Q: What chemical problem does this site pose for a binder?

A: The target is a WGR domain-containing protein from Bacillota, possibly just one domain of it. Its helices, strands and loops mix greasy side chains with charged ones, so a binder must cover hydrophobic surface while giving partners to the polar groups it shields from water.

Q: Here is the target: MRKTLIYKKRVQDETGREYILWYSLVIRVAEHGRIYGVEIEKTNEYGRQERALIAGISEEKKETQYFLERLWCGAAMPAELNALYDDYIGEKEWQDDRGIYAAC

And the starting nanobody: QVQLVESGGGLVQPGGSLRLSCAASGFTFSLYSMTWVRQAPGKGPEWIAVIRADGKTYRTDSTKGRFTISRDNAKNTLYLQMTSLKPEDTALYYCAKYSFLFPGAAYRGPGTQVTVSS

Co-folded model of the target and the binder:
Amino acid sequence: MRKTLIYKKRVQDETGREYILWYSLVIRVAEHGRIYGVEIEKTNEYGRQERALIAGISEEKKETQYFLERLWCGAAMPAELNALYDDYIGEKEWQDDRGIYAAC
Amino acid sequence: QVQLVESGGGLVQPGGSLRLSCAASGFTFSLYSMTWVRQAPGKGPEWIAVIRADGKTYRTDSTKGRFTISRDNAKNTLYLQMTSLKPEDTALYYCAKYSFLFPGAAYRGPGTQVTVSS
């Protein structure tokens, strides 16, 4: 499984602590070719604190990169990844096209 | 139907303060993360801050800690307290339900204009 860092974002929590959020595309060879996923990692100045991964979202790289971009735009945390993915799938089915959301 | 209505914008002098409000209806407000996003003329949207359902908040580094997001779940209202305003903060400010991953009219309000000028 291969990981490519695509975005990073510096954020502060309510107490003023700083974290870096790392948003990576994950590539796995599946039965019918490549399948793409996403990873979110949250680190402080001393090292990694949290990580979350969904390894098989879509065989379409562009679709998976779009989802990763939305996670980055909203400063999504590792703990939120599964819930945000459930929302993504539910709203994608409900809406007929991808929304236009400029890069943050 | 999800509805979000922003208010509290206006014209202020540099160094001033404003508190933006976002009245939410049509969903169980307390269960969702909520965000503030701004868009200046000719620019793309910029994420400002998020408040999670559990009350934790995160904010962009670009505003240097001048803006604070909060919520009142009893009033279904989201807030953005802005201080030390600068001309570069001039923008249309929107609130959004966290599902802003799919931008349509139901994801965000029409926005409230903030203009910082002498």

How should I read the outcomes?

A: Structures and binding effects alike are computed estimates that await experimental testing. Numbering runs sequentially along each chain, without an antibody scheme. Each candidate is made from, and compared with, the best design so far.

Q: What does Y98I/F100M do in CDR3?

A: Tyr98 rests against target Leu84, while Phe100 grazes target Arg70 and Gly74. The pair is expected to hurt. No reliable binding pose emerges, so contacts cannot explain the loss.

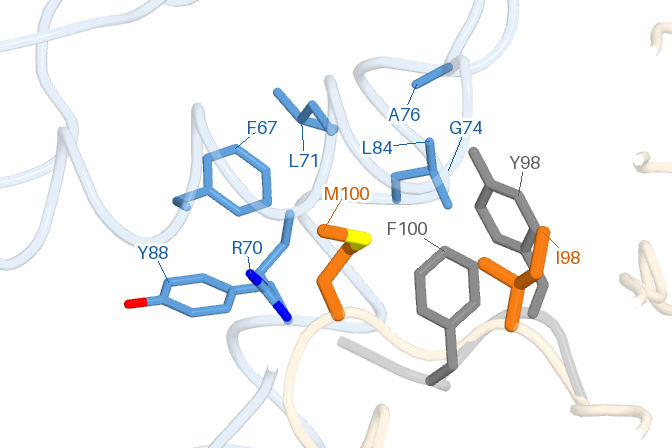
Y98I/F100M is overlaid on the earlier pose near target Arg70 and Leu84, with old side chains gray, new ones orange and target residues blue. Throughout, dashed lines are the polar contacts of just the one model drawn; the discussion ignores those that don't recur across predictions.

Q: And R52N/R59Y, in CDR2?

A: Arg52 only brushes target Glu80, but Arg59 lies against target Gln12 and hydrogen-bonds to it, including backbone to backbone. Predicted affinity falls. The new pose is uncertain, though disturbing that pairing is a plausible cause.

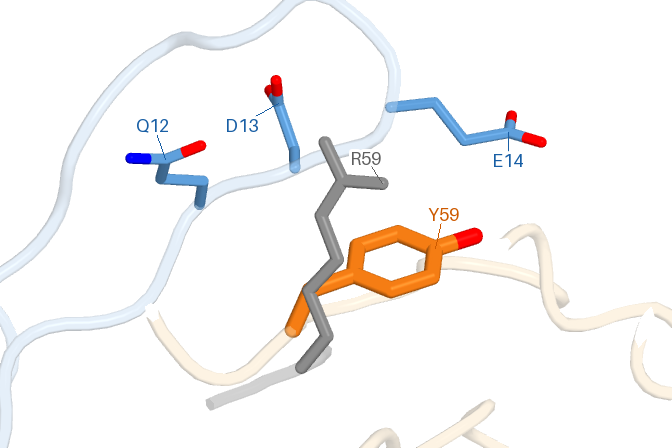
R59Y appears beside target Gln12, Asp13 and Glu14.

Q: How does S99Q/F102H fare?

A: In CDR3, Ser99 skims target Asp87, and Phe102 sits against target Tyr88 and Glu91. Predicted affinity holds about level, and the starting design stays. Gln99 hardly reaches target Leu84, His102 keeps both partners, and binder Thr57 gains a backbone hydrogen bond with target Glu14. One flat ring apparently stands in for another.

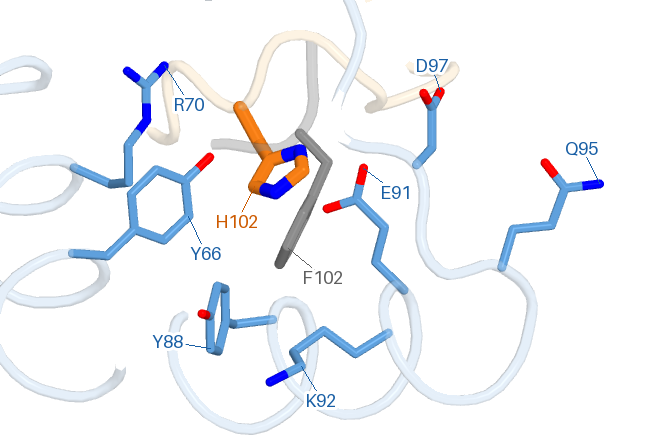
F102H is shown with target Tyr88 and Glu91.

Q: What about R52A/F100P?

A: Both original residues make only glancing contact, Arg52 with target Glu80 and Phe100 with target Arg70 and Gly74. This candidate is predicted to destabilize the complex. Its placement is unresolved, and such faint contacts explain little, although proline might restrict the shape of CDR3.

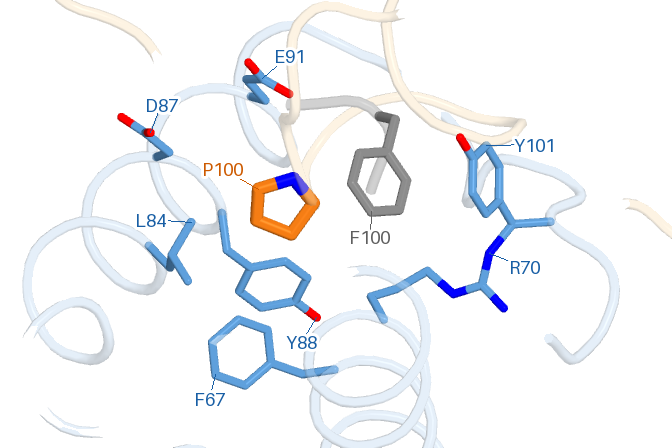
F100P is overlaid on the earlier pose near target Phe67, Arg70 and Tyr88.

Q: What happens with L101P/F102N?

A: Leu101 in CDR3 grazes target Arg70, and Phe102 leans on target Tyr88 and Glu91. Predicted affinity falls sharply. There is no dependable pose to inspect, but stiffening the backbone while removing a ring may spoil the loop's fit.

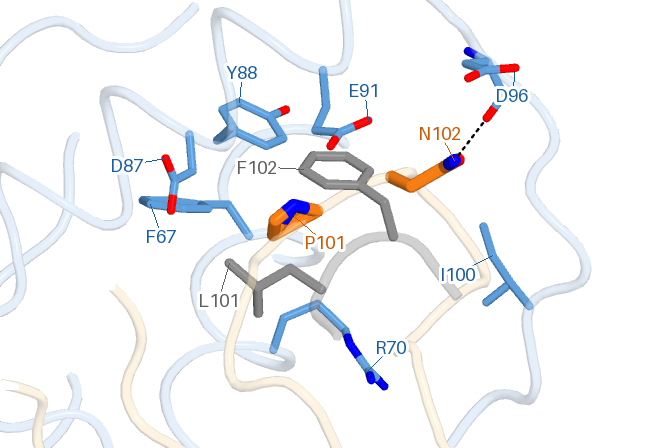
L101P/F102N appears with target Arg70, Tyr88 and Glu91.

Q: And Y98L/S99R?

A: Tyr98 contacts target Leu84, while Ser99 just reaches target Asp87. These substitutions are expected to hurt badly. The binder cannot be placed with confidence; the lost ring or the bulky arginine could be responsible.

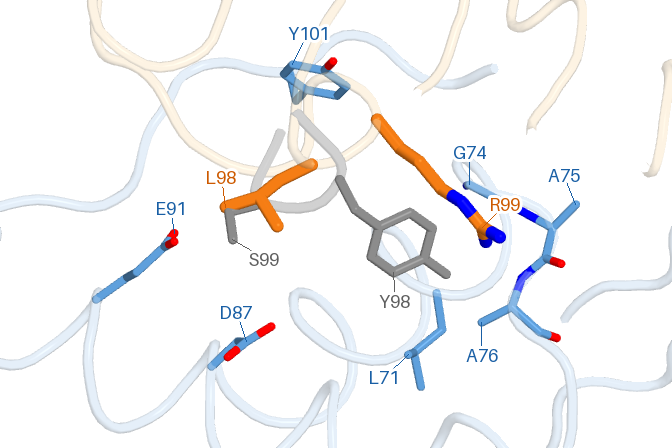
Y98L/S99R is overlaid on the earlier pose near target Gly74 and Asp87.

Q: What comes of R59N/Y107N?

A: Arg59 hydrogen-bonds to target Gln12, and Tyr107 in CDR3 to target Glu91 and Gln95. Predicted affinity drops, leaving the starting design in place. No trustworthy pose results, but asparagine may be too short to reach those partners.

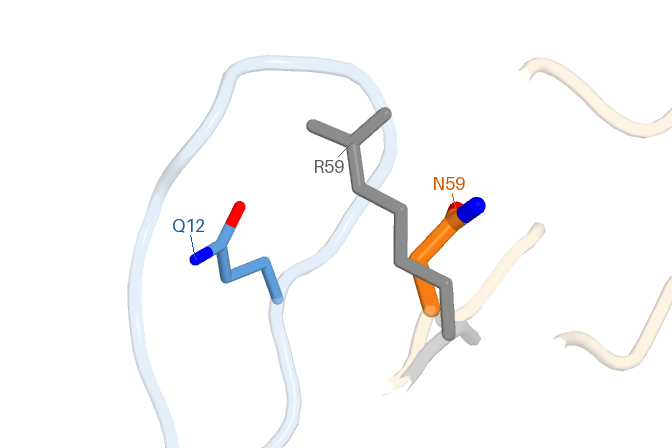
R59N is drawn beside target Gln12.

Q: What does F100M/L101T do?

A: Phe100 and Leu101 both brush target Arg70, and Phe100 also skims target Gly74. Predicted affinity rises sharply, making this the best design so far. The binder shifts, settling Met100 among target Phe67, Arg70, Asp87 and Tyr88. Its backbone hydrogen-bonds to target Glu91, against which Thr101 rests.

Binder Arg52 and Tyr98 now hydrogen-bond to the target backbone at Gly74 and Arg70, respectively, while some contacts disappear, including the bond from binder Tyr107 to target Glu91. Flexible methionine probably fits where a rigid ring cannot, though neither substitution can take sole credit.

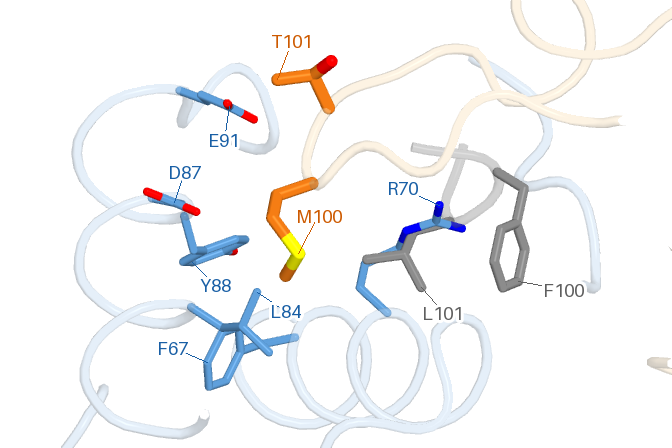
F100M/L101T appears near target Phe67, Tyr88 and Glu91, with the old binder overlaid on the new pose.

Q: From there, how does Y98F/T101P fare?

A: Tyr98 lies against target Arg70 and Gly74, bonding to the Arg70 backbone, and Thr101 contacts target Glu91. The pair is predicted to destabilize the complex severely. In a shifted pose, Phe98 moves to target Leu84 and Asp87, and the Pro101 backbone bonds to target Arg70. Binder Arg52 loses its hydrogen bonds to target Gly74 and Ala75 and its salt bridge with Glu80, which likely contributes to the loss.

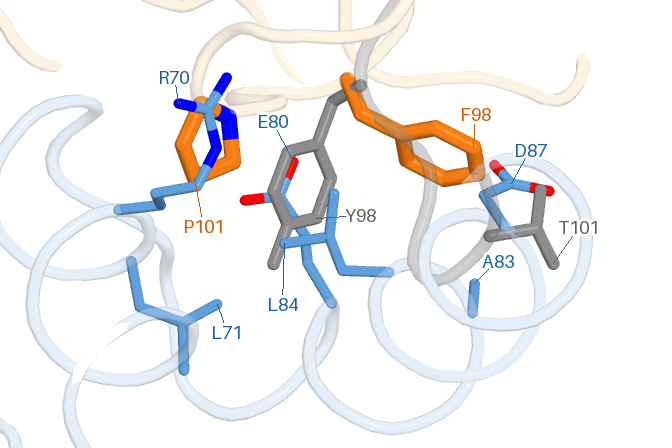
Y98F/T101P appears near target Arg70, Leu84 and Asp87, with the old binder overlaid on the new pose.

Q: And Y98F/F102L?

A: Tyr98 has that same bond to target Arg70, while Phe102 now rests on target Trp94. Predicted affinity is essentially unchanged, and neither substitution is kept. Phe98 lies against target Arg70, Cys73 and Gly74, and the Leu102 backbone bonds to Arg70. The tyrosine hydroxyl seems dispensable here, making proline the likelier culprit in the previous candidate.

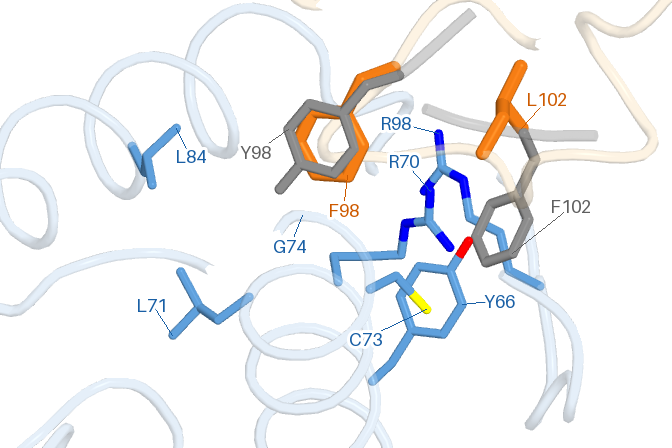
Y98F/F102L is shown with target Arg70, Cys73 and Gly74.

Q: What about T101L/A105G?

A: Thr101 touches target Glu91, whereas Ala105, also in CDR3, has no consistent partner. The change is expected to hurt. The pose moves, Leu101 meets target Cys73, and binder Arg52 and Tyr98 lose their bonds to the target backbone. This suggests that Thr101 helps hold the pose, although glycine could also loosen the loop.

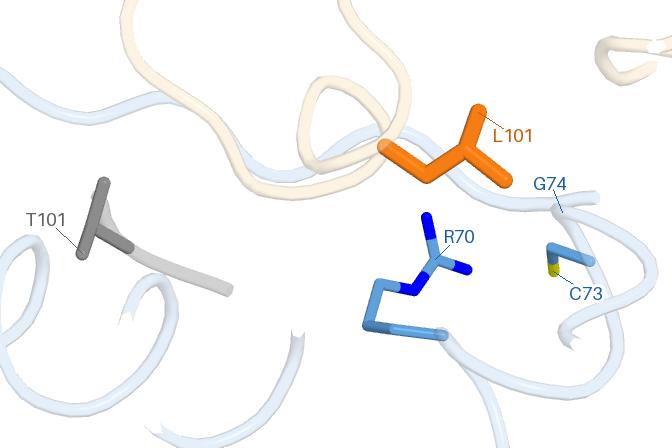
T101L appears near target Arg70, Cys73 and Gly74, with the old binder overlaid on the new pose.

Q: What happens with R52N/Y98D?

A: Arg52 bonds to the backbone of target Gly74 and Ala75 and pairs with Glu80; Tyr98 covers target Arg70 and Gly74. Predicted affinity falls. In the altered pose, Asn52 scarcely reaches target Glu80, and Asp98 sits on target Leu84, close to Asp87. A lost salt bridge and repulsion between the two aspartates may both contribute.

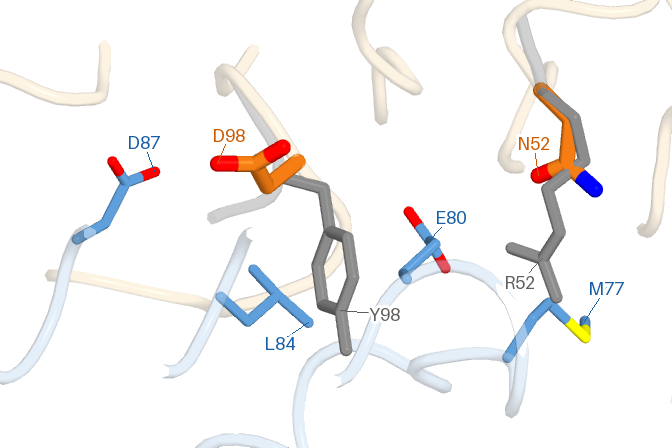
R52N/Y98D appears near target Glu80, Leu84 and Asp87, with the old binder overlaid on the new pose.

Q: And Y98I/F102Y?

A: Tyr98 contacts target Arg70 and Gly74, and Phe102 contacts target Trp94. A large fall in affinity is predicted. Ile98 keeps only its contact with target Arg70, without the hydrogen bond, while Tyr102 meets target Glu63, Tyr66 and Tyr88. Branched isoleucine may cover the helix less well than a ring, but its effect cannot be separated from that of Tyr102.

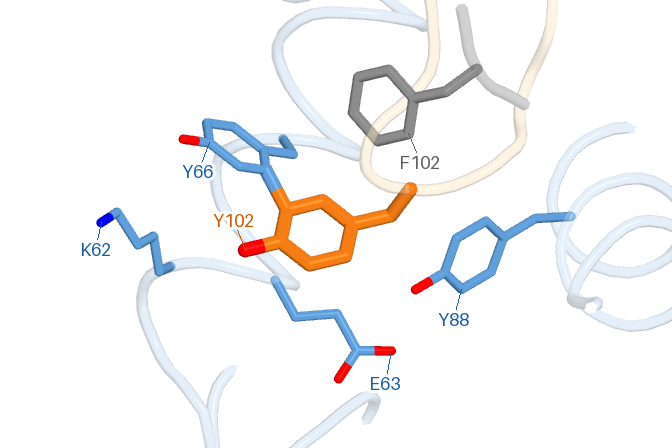
F102Y appears near target Glu63, Tyr66 and Tyr88, with the old binder overlaid on the new pose.

Q: What does Y58K/F102E do?

A: Tyr58 in CDR2 lies against target Asp13 and Met77, and Phe102 against target Trp94. This candidate is expected to hurt greatly. No reliable pose emerges. Trading two rings for charges plausibly sacrifices packing and makes shedding water more costly.

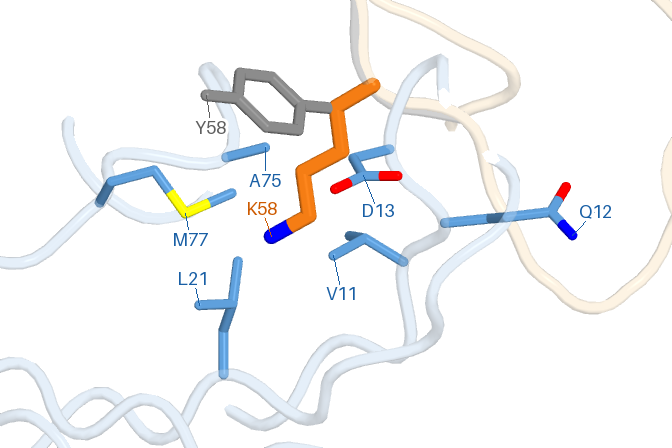
Y58K is overlaid on the earlier pose near target Asp13 and Met77.

Q: How does R52S/Y58R fare?

A: Arg52 holds target Gly74, Ala75 and Glu80, while Tyr58 covers target Asp13 and Met77. The pair is predicted to destabilize the complex. Ser52 has no steady partner, but Arg58 bonds to the target Ala75 backbone, touches Met77 and pairs with Glu80. The pose shifts, however, and CDR3 loses hydrogen bonds to target Arg70 and Glu91. The position of the positive charge seems to matter.

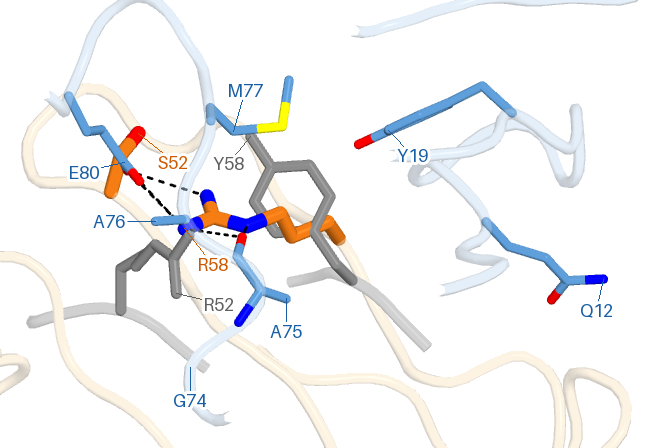
R52S/Y58R is shown with target Ala75, Met77 and Glu80.

Q: What about K56R/T57S?

A: In CDR2, Lys56 grazes target Glu14, and Thr57 brushes target Gln12, Asp13 and Glu14. The pair is expected to help, and both substitutions are kept. Arg56 forms a salt bridge with target Glu80, while Ser57 retains the same light contacts. Binder Tyr98 also gains contact with target Cys73, and the Phe102 backbone bonds to target Tyr66. The added salt bridge is a likely reason, though no variant isolates it.

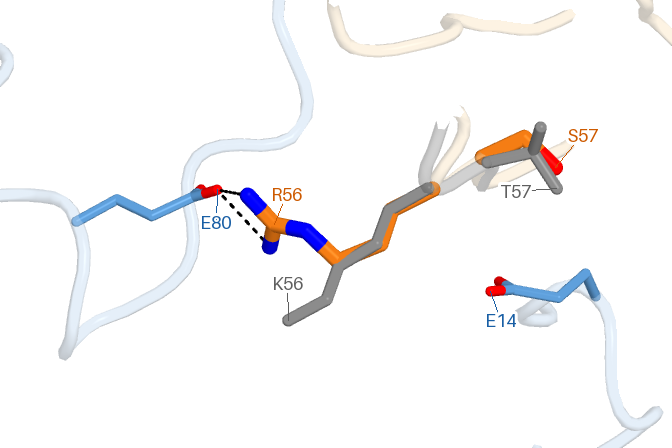
K56R/T57S is drawn with target Glu14 and Glu80.

Q: Which design is best overall?

A: The one carrying K56R/T57S/F100M/L101T, with a confidently modelled interface and predicted affinity far above the start: QVQLVESGGGLVQPGGSLRLSCAASGFTFSLYSMTWVRQAPGKGPEWIAVIRADGRSYRTDSTKGRFTISRDNAKNTLYLQMTSLKPEDTALYYCAKYSMTFPGAAYRGPGTQVTVSS

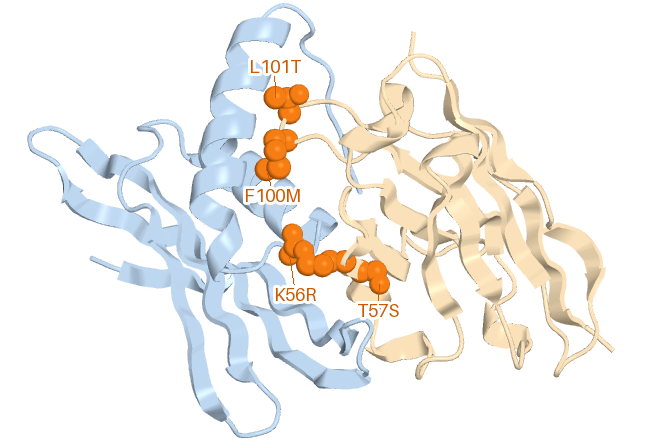
The whole final complex shows the target in pale blue, the binder in pale orange and the changed side chains as orange spheres.

Q: So what does this target want from a binder?

A: In CDR3, the predictions favor flexible, hydrophobic Met100 among target Phe67, Leu84 and Tyr88, together with small, polar Thr101 beside target Glu91. They also favor an aromatic ring at binder position 98, against target Arg70 and Gly74. Binder position 102 seems more permissive, accepting histidine or leucine in the pairs tried.

In CDR2, they favor Arg52 and Arg56 both reaching target Glu80, Tyr58 against target Met77, and Arg59 paired with target Gln12. Framework Trp47 and Asp61 also contact the target strand around Arg10, though neither is varied.

Candidates that put proline at binder positions 100 or 101, remove the ring at 98, shorten Arg52, replace Arg59 or put a charge at 58 all lose predicted affinity. Since every substitution comes paired with another, these are patterns to avoid, with the share of each position still uncertain.